# Reading a nanobody interface on a DUF952 protein, mutant by mutant

The target was a small bacterial protein containing a DUF952 domain. Its binding site combined helix, strand and loop segments, and the binder was a nanobody, a single antibody domain with three binding loops (CDR1, CDR2 and CDR3).

Target sequence: MTDSLIYKIAPRALWQAAEAAGRFEGAPVDVADGFIHFSTSAQVAETAAKHFAGQDDLLLVAVRTERLDPALLRYEPSRGGDLFPHLYGPLDLQAVAWVRELPLGPHGRHLFPAFEG

Starting nanobody: QVQLVESGGALVQPGGSLRLSCAASGFTVSDYLMRWYRQAPGKEREWVAAIYRTRGRTTYEDSVKGRFTISRDDARNTVYLQMNSLKPEDTAVYYCAAVGPVSGGDPYLGGLSVHWGQGTQVTVSS

Predicted structure:
Amino acid sequence: MTDSLIYKIAPRALWQAAEAAGRFEGAPVDVADGFIHFSTSAQVAETAAKHFAGQDDLLLVAVRTERLDPALLRYEPSRGGDLFPHLYGPLDLQAVAWVRELPLGPHGRHLFPAFEG
Amino acid sequence: QVQLVESGGALVQPGGSLRLSCAASGFTVSDYLMRWYRQAPGKEREWVAAIYRTRGRTTYEDSVKGRFTISRDDARNTVYLQMNSLKPEDTAVYYCAAVGPVSGGDPYLGGLSVHWGQGTQVTVSS
Repeated sequence: MTDSLIYKIAPRALWQAAEAAGRFEGAPVDVADGFIHFSTSAQVAETAAKHFAGQDDLLLVAVRTERLDPALLRYEPSRGGDLFPHLYGPLDLQAVAWVRELPLGPHGRHLFPAFEG
Repeated sequence: QVQLVESGGALVQPGGSLRLSCAASGFTVSDYLMRWYRQAPGKEREWVAAIYRTRGRTTYEDSVKGRFTISRDDARNTVYLQMNSLKPEDTAVYYCAAVGPVSGGDPYLGGLSVHWGQGTQVTVSS
């Protein structure tokens, strides 16, 4: 069963470069791995805590999985053995549902919007 | 401080084999996307093969699929290109490249850099 939305946390500058290019090629980790790492709604808060702790000027990018090539989207084991969505190609911005600020709240935790399934 | 040094280029007959080496210093090859490129005289540099960080997945340009194999030896911090069934059209300078975060940069937050070796000449004589 695939999620309707998957999420990418990105620094504003990185995302602005993607908007200028018309597609998102990935953060350095995505390029090195050969796929764009995404999180589900259940995973994204932990992703923020593990990799983005204390960072400001972040965006939360929601992507509609139905707008992605199903041959390129795979749910694969990652850290801890859970399945994470991986996109084996660049992200076409037409697949983006919305982009919102991901502000750093009190005690260094990011403030997430209510998720729609 | 990041360096890539290719070796193993030679003159070979068509149908022959060569193994190229790319020795890295200043970084760990298994943390980066490692690629081979080639540039024939008068042509633009073209991508040949890649080995990705995660699970060592490999990809190849169509004209070399089944003939060339990229591999990585983490203990020697070296990437190889095994080239079999060589053809005159494989004649080129072969370059190793490392793609990853800017030196010392965060792989989730920072930008990308590409580091090139100096190249090694492969000549396949007809």

In the starting model, the target stretch from P28 to F35 met all three CDRs. CDR2 also reached target E76 and Y88, while CDR3 extended to target P11, H51, F52 and Q55. Residues are numbered sequentially along each chain, not by an antibody scheme.

All structures and binding outcomes here were predicted by computer, and none was measured. Each mutant was built on and compared with the parent sequence, meaning the best design up to that point.

## 1. T54H

Binder T54, in CDR2, hydrogen-bonded to target D33 and rested against D33 and F35. With histidine there, the mutant ranked about level with the parent sequence and was not kept.

Histidine preserved the packing but not the hydrogen bond. Nearby, binder R53 gained packing against target D33, while binder R55 lost its hydrogen bond to target Y88. The threonine's hydrogen bond therefore seemed dispensable.

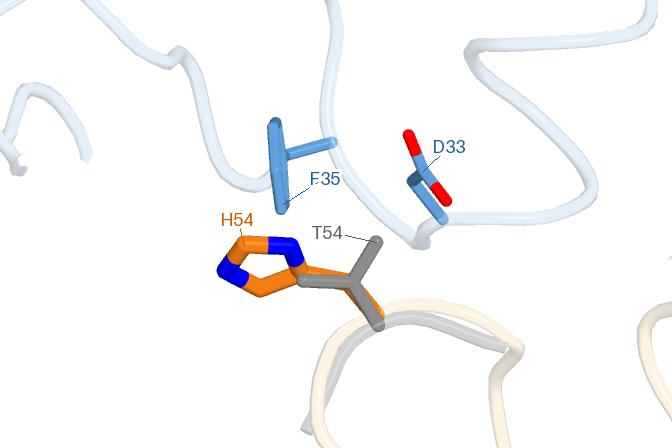
T54H beside target D33 and F35, with the old side chain in gray, the new one in orange and target residues in blue. The close-ups each come from a single predicted structure, whose polar contacts are dashed; only those that persist from model to model count as bonds in the text.

## 2. Y52R

Binder Y52, also in CDR2, lay against target D33 and G34. Replacing it with arginine was predicted to diminish binding, so tyrosine stayed.

The mutant could not be placed reliably on the target, leaving its contacts unknown. Arginine near an aspartate can look attractive, but this spot may suit a flat ring better than a flexible, charged chain.

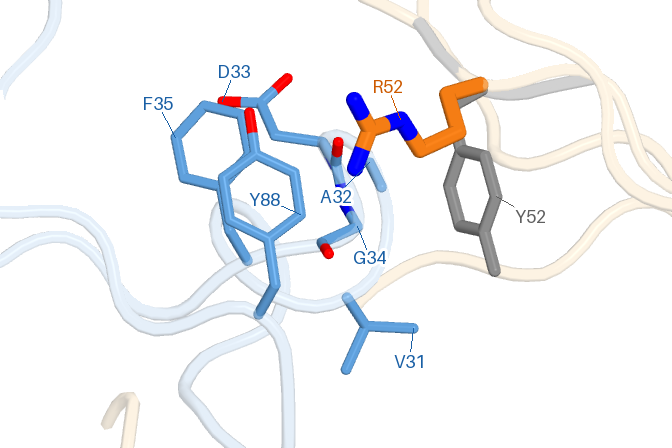
Y52R overlaid on the parent's pose, with target V31 through F35 and Y88.

## 3. R57N and L112V

In CDR2, binder R57 hydrogen-bonded to the backbone of target G34 and leaned on Y88. In CDR3, binder L112 sat against target P28 and V31. Shortening both side chains gave a mutant that ranked far lower and was dropped.

No dependable bound structure emerged. Asparagine and valine may have fallen short of their partners, though the loss could not be assigned to either alone.

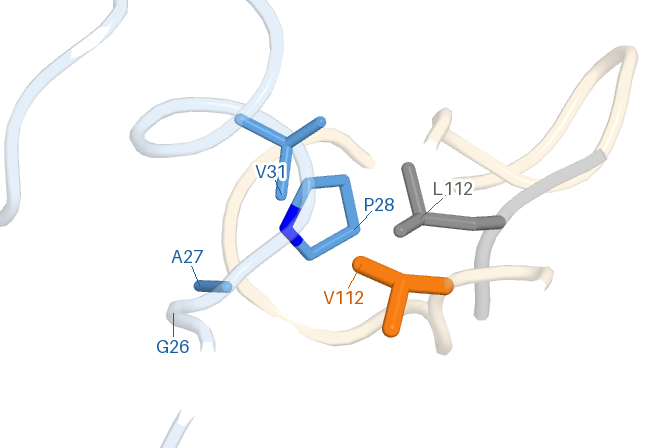
L112V with target G26, A27, P28 and V31.

## 4. Y108I and L109F

These CDR3 neighbors covered a largely nonpolar patch. Binder Y108 contacted target V29, H51 and F52, with a hydrogen bond to H51, while binder L109 nestled against target P11, F52 and Q55. The double mutant came out far behind in the prediction, and the parent sequence stood.

Its placement was too uncertain to read contacts from. Both replacements were hydrophobic, which suggested that shape or the tyrosine's hydrogen bond also mattered here.

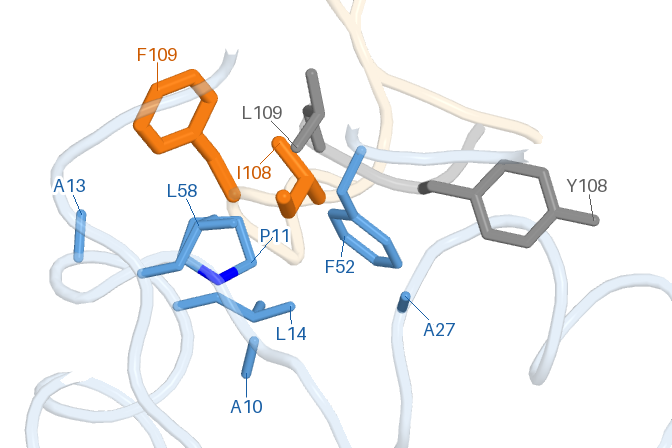
Y108I and L109F overlaid on the parent's pose, near target residues including P11, L14, F52 and L58.

## 5. L33A and R35K

Both mutations fell in CDR1, where binder L33 pressed against target V31 and A32 and binder R35 had no persistent contact with the target. Together they were predicted to boost binding, and this mutant became the parent sequence.

The new alanine touched target A32 alone, and the lysine stayed out of steady contact. Leucine may have been too bulky for the space, but the conservative change to lysine could also have contributed, since neither was tried separately.

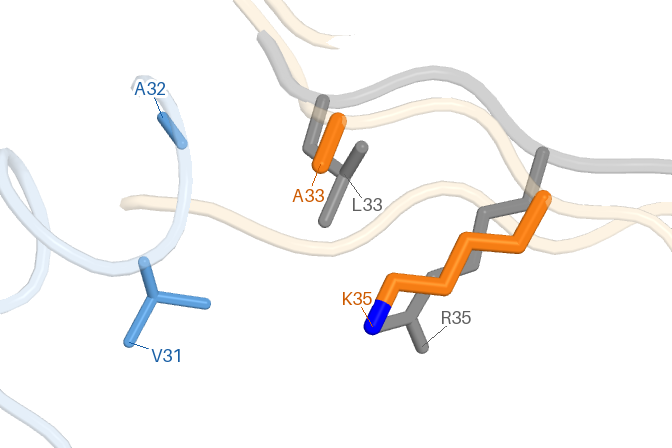
L33A and R35K with target V31 and A32.

## 6. G105L

Binder G105 sat in CDR3 without any lasting contact with the target. Leucine in its place left predicted binding essentially unchanged, and the mutation was not carried forward.

The larger side chain found no steady partner on the target either, consistent with the neutral result.

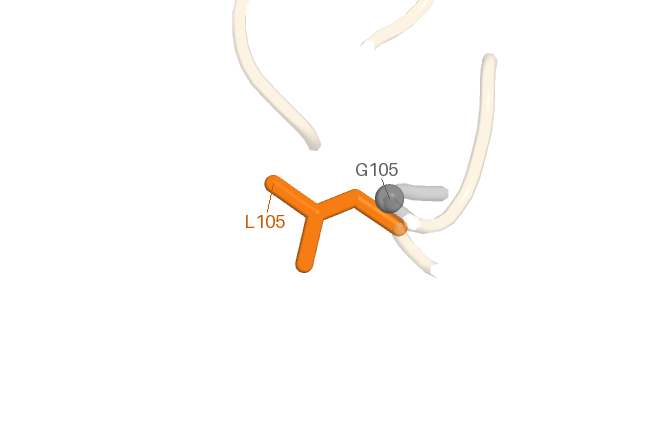
G105L, with no target residue near enough to be drawn.

## 7. P107Y and G110W

In CDR3, binder P107 rested on target V29, and their backbones shared a hydrogen bond. Binder G110 only grazed target P28. With large aromatics at both positions, the mutant ranked lower and was set aside.

Tyrosine kept the proline's contacts, and tryptophan reached target L14. Binder R53 gained packing on target A32, but binder L109 lost its contact with target Q55. The added bulk may have disturbed the loop's shape at a cost the new contacts did not repay.

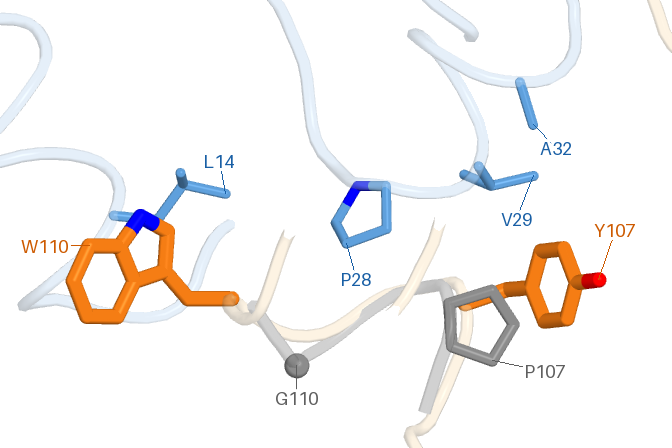
P107Y and G110W with target L14, P28, V29 and A32.

## 8. R55G

Binder R55, in CDR2, formed a salt bridge with target E76. Removing its side chain made little difference to the ranking, and the parent sequence kept its arginine.

Glycine made no stable contact with the target. Salt bridges on a protein surface often contribute little because water solvates the separated charges well, which may have been the case here.

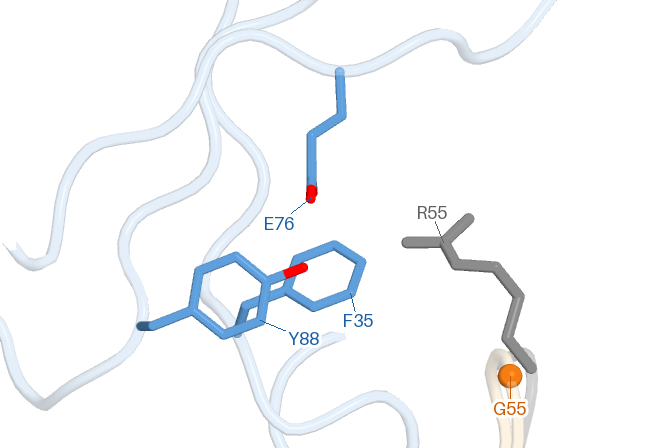
R55G with target F35, E76 and Y88.

## 9. Y108H

This mutation put a smaller ring in place of binder Y108, which lay against target V29, H51 and F52 and hydrogen-bonded to H51. The mutant came out roughly even in the prediction and was not adopted.

Histidine reproduced both the packing and the hydrogen bond. A flat ring with a polar group appeared sufficient, and the isoleucine in mutant 4 had offered neither feature.

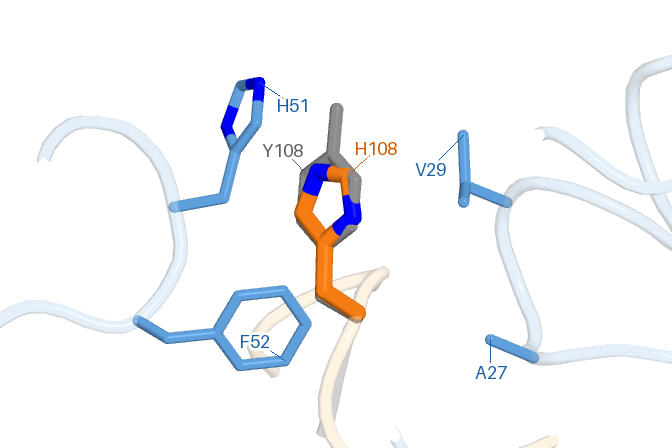
Y108H with target A27, V29, H51 and F52.

## 10. G110V

Binder G110, in light contact with target P28, was changed on its own to valine. This was predicted to diminish binding, so glycine remained.

Valine also just brushed target P28, so the contacts did not explain the drop. Glycine allows backbone angles that other residues resist, and CDR3 may have needed that freedom, an idea also consistent with the tryptophan in mutant 7.

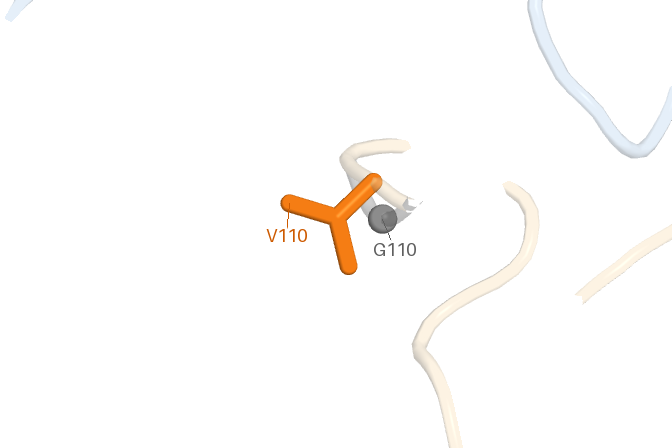
G110V, with no target residue within drawing range.

## 11. A33S

Binder A33, in CDR1, sat against target A32, and serine added just a hydroxyl group to it. The mutant ranked far lower, and alanine was retained.

Serine made only glancing contact with target V31 and A32, although binder R53 gained packing on target A32. The hydroxyl may have given up water without finding a partner on this nonpolar surface. Together with mutant 5, this pointed to a preference for a side chain both small and nonpolar.

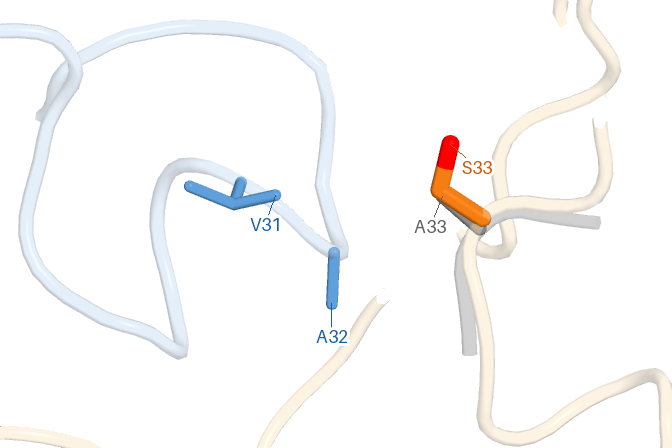
A33S with target V31 and A32.

## 12. Y32F

Binder Y32, the adjacent CDR1 residue, only skimmed target A32. Removing its hydroxyl to give phenylalanine left the ranking about where it was, and the parent sequence did not change.

Phenylalanine made the same faint contact, suggesting that the hydroxyl did little at this interface.

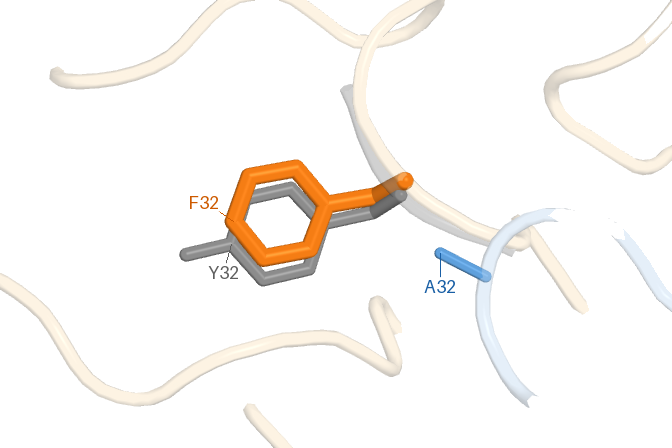
Y32F with target A32.

## 13. D106N

Binder D106, in CDR3, had no steady partner on the target. The mutant carrying asparagine, similar in size but uncharged, came out ahead in the prediction and became the parent sequence.

Binder N106 formed a hydrogen bond to the backbone of target H51. An asparagine amide can donate a hydrogen bond to a backbone carbonyl, which a charged aspartate side chain cannot, and this plausibly accounted for the gain.

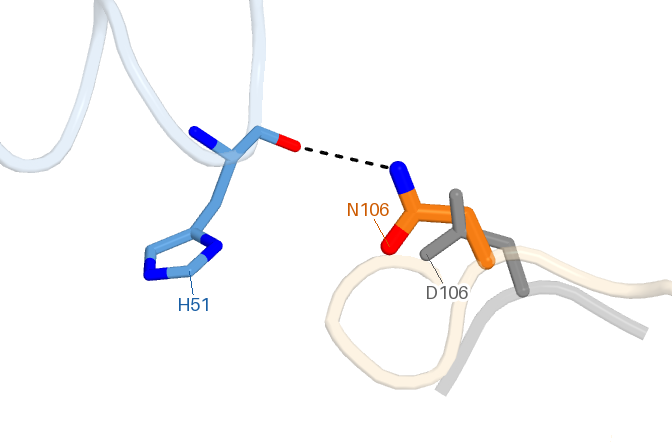
D106N with target H51.

## 14. G105L

Binder G105 still made no lasting target contact when it was changed to leucine, now beside N106. The mutant ranked higher and took over as the parent sequence.

Leucine again had no steady target contact, although binder R55 regained its hydrogen bond to target Y88. The contacts gave no clear explanation, since R55 had seemed dispensable. Leucine may have influenced the shape of CDR3 in a way that mattered only next to asparagine, as the same mutation had been neutral next to aspartate.

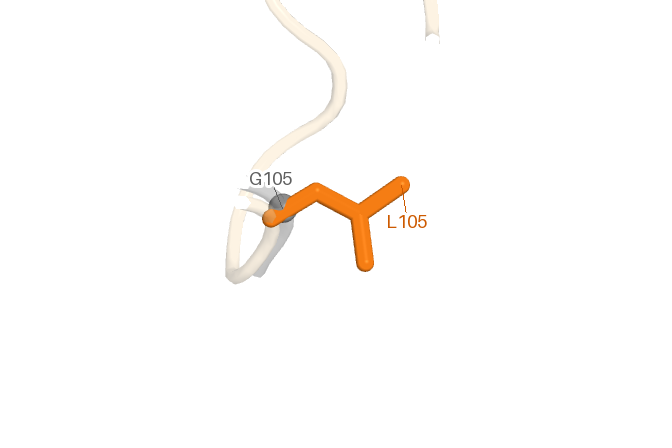
G105L in close-up, with no target residue close enough to appear.

## 15. N106S and L109Q

Binder N106 hydrogen-bonded to the backbone of target H51, and binder L109 lay against target P11, F52 and Q55. Changing them to serine and glutamine was predicted to diminish binding sharply, and neither mutation was kept.

Serine scarcely reached target H51. Glutamine kept the leucine's packing partners and made its own hydrogen bond to that histidine's backbone. Losing the asparagine's bond, placing a polar amide on a mostly nonpolar patch, or both could have caused the drop.

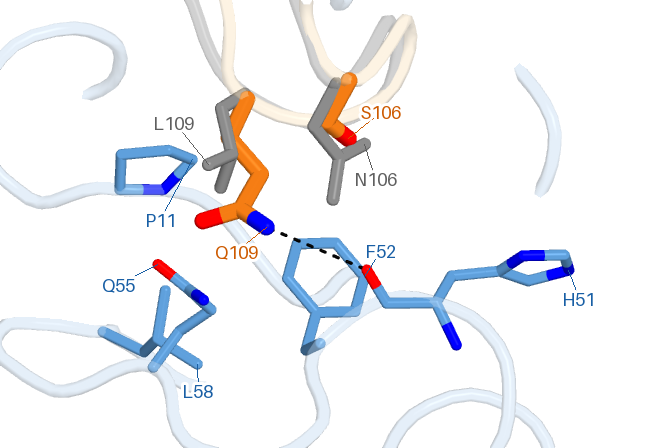
N106S and L109Q with target P11, H51, F52, Q55 and L58.

## 16. P107M

Binder P107 engaged target V29 through packing and a hydrogen bond between backbones. With methionine there, the mutant came out behind in the prediction, so proline stayed.

Methionine preserved those interactions, while binder R53 lost its packing on target A32. As with the tyrosine in mutant 7, the local contacts survived but the ranking fell, suggesting that proline's rigid ring helped hold CDR3 in shape.

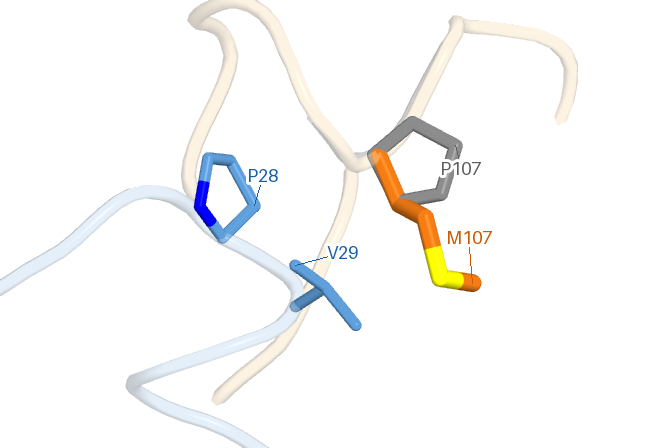
P107M with target P28 and V29.

## 17. R57Y and P101A

Binder R57, in CDR2, hydrogen-bonded to the backbone of target G34 and rested on Y88, while binder P101, in CDR3, met target P28. The double mutant ranked about the same as the parent sequence and did not replace it.

Tyrosine lay against target G34 and Y88 without the hydrogen bond, and alanine hardly reached target P28. Binder R55 traded its hydrogen bond with target Y88 for one with the backbone of target P77. Both mutations may have been tolerated, or a gain from one may have masked a loss from the other.

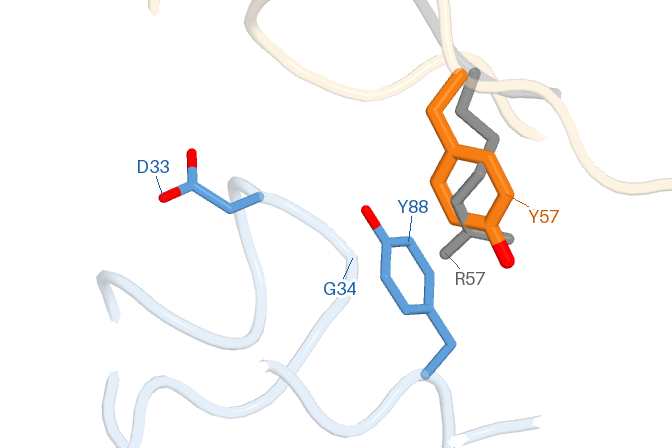
R57Y with target D33, G34 and Y88.

## The overall best design

The top design carried L33A, R35K, G105L and D106N, and it ranked far higher than the starting nanobody, with a confidently predicted interface.

Final nanobody: QVQLVESGGALVQPGGSLRLSCAASGFTVSDYAMKWYRQAPGKEREWVAAIYRTRGRTTYEDSVKGRFTISRDDARNTVYLQMNSLKPEDTAVYYCAAVGPVSGLNPYLGGLSVHWGQGTQVTVSS

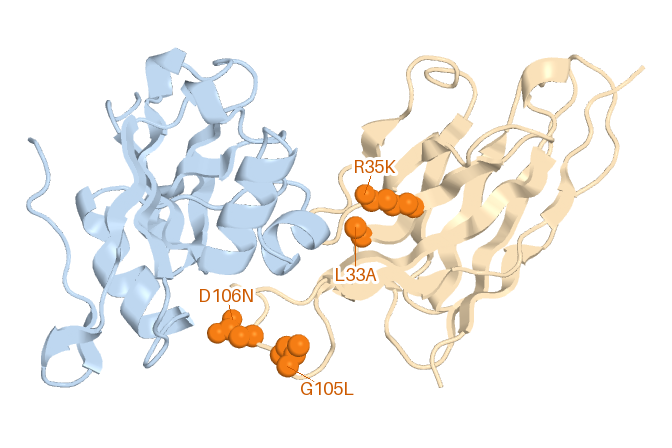
The whole final complex, with the target in pale blue, the binder in pale orange and side chains that differ from the start as orange spheres.

## What this target wants from a binder

In CDR3, the predictions favored a ring capable of hydrogen bonding at 108, either tyrosine or histidine, against target V29, H51 and F52. They also favored asparagine at 106, bonded to the backbone of target H51. Binder L109 covered target P11, F52 and Q55, and binder L112 covered target P28 and V31. Mutants replacing either leucine ranked far lower, though each carried a second mutation. Proline at 107, glycine at 110 and, alongside N106, leucine at 105 were preferred, perhaps for loop shape.

In CDR1, the predictions favored small, nonpolar alanine at 33 against target A32, introduced together with binder K35. In CDR2, they favored keeping aromatic Y52 against target D33 and G34. Binder R53, never varied, bonded to the backbone of target A32 and formed a salt bridge with target D33. There was more latitude at binder positions 32, 54 and 55, and a large side chain at 57 appeared to suit target Y88.

The predictions argued against serine at binder position 33, arginine at 52, and the tested replacements for P107 and G110. They also gave reason for caution about a polar residue at 109, even one that added a hydrogen bond.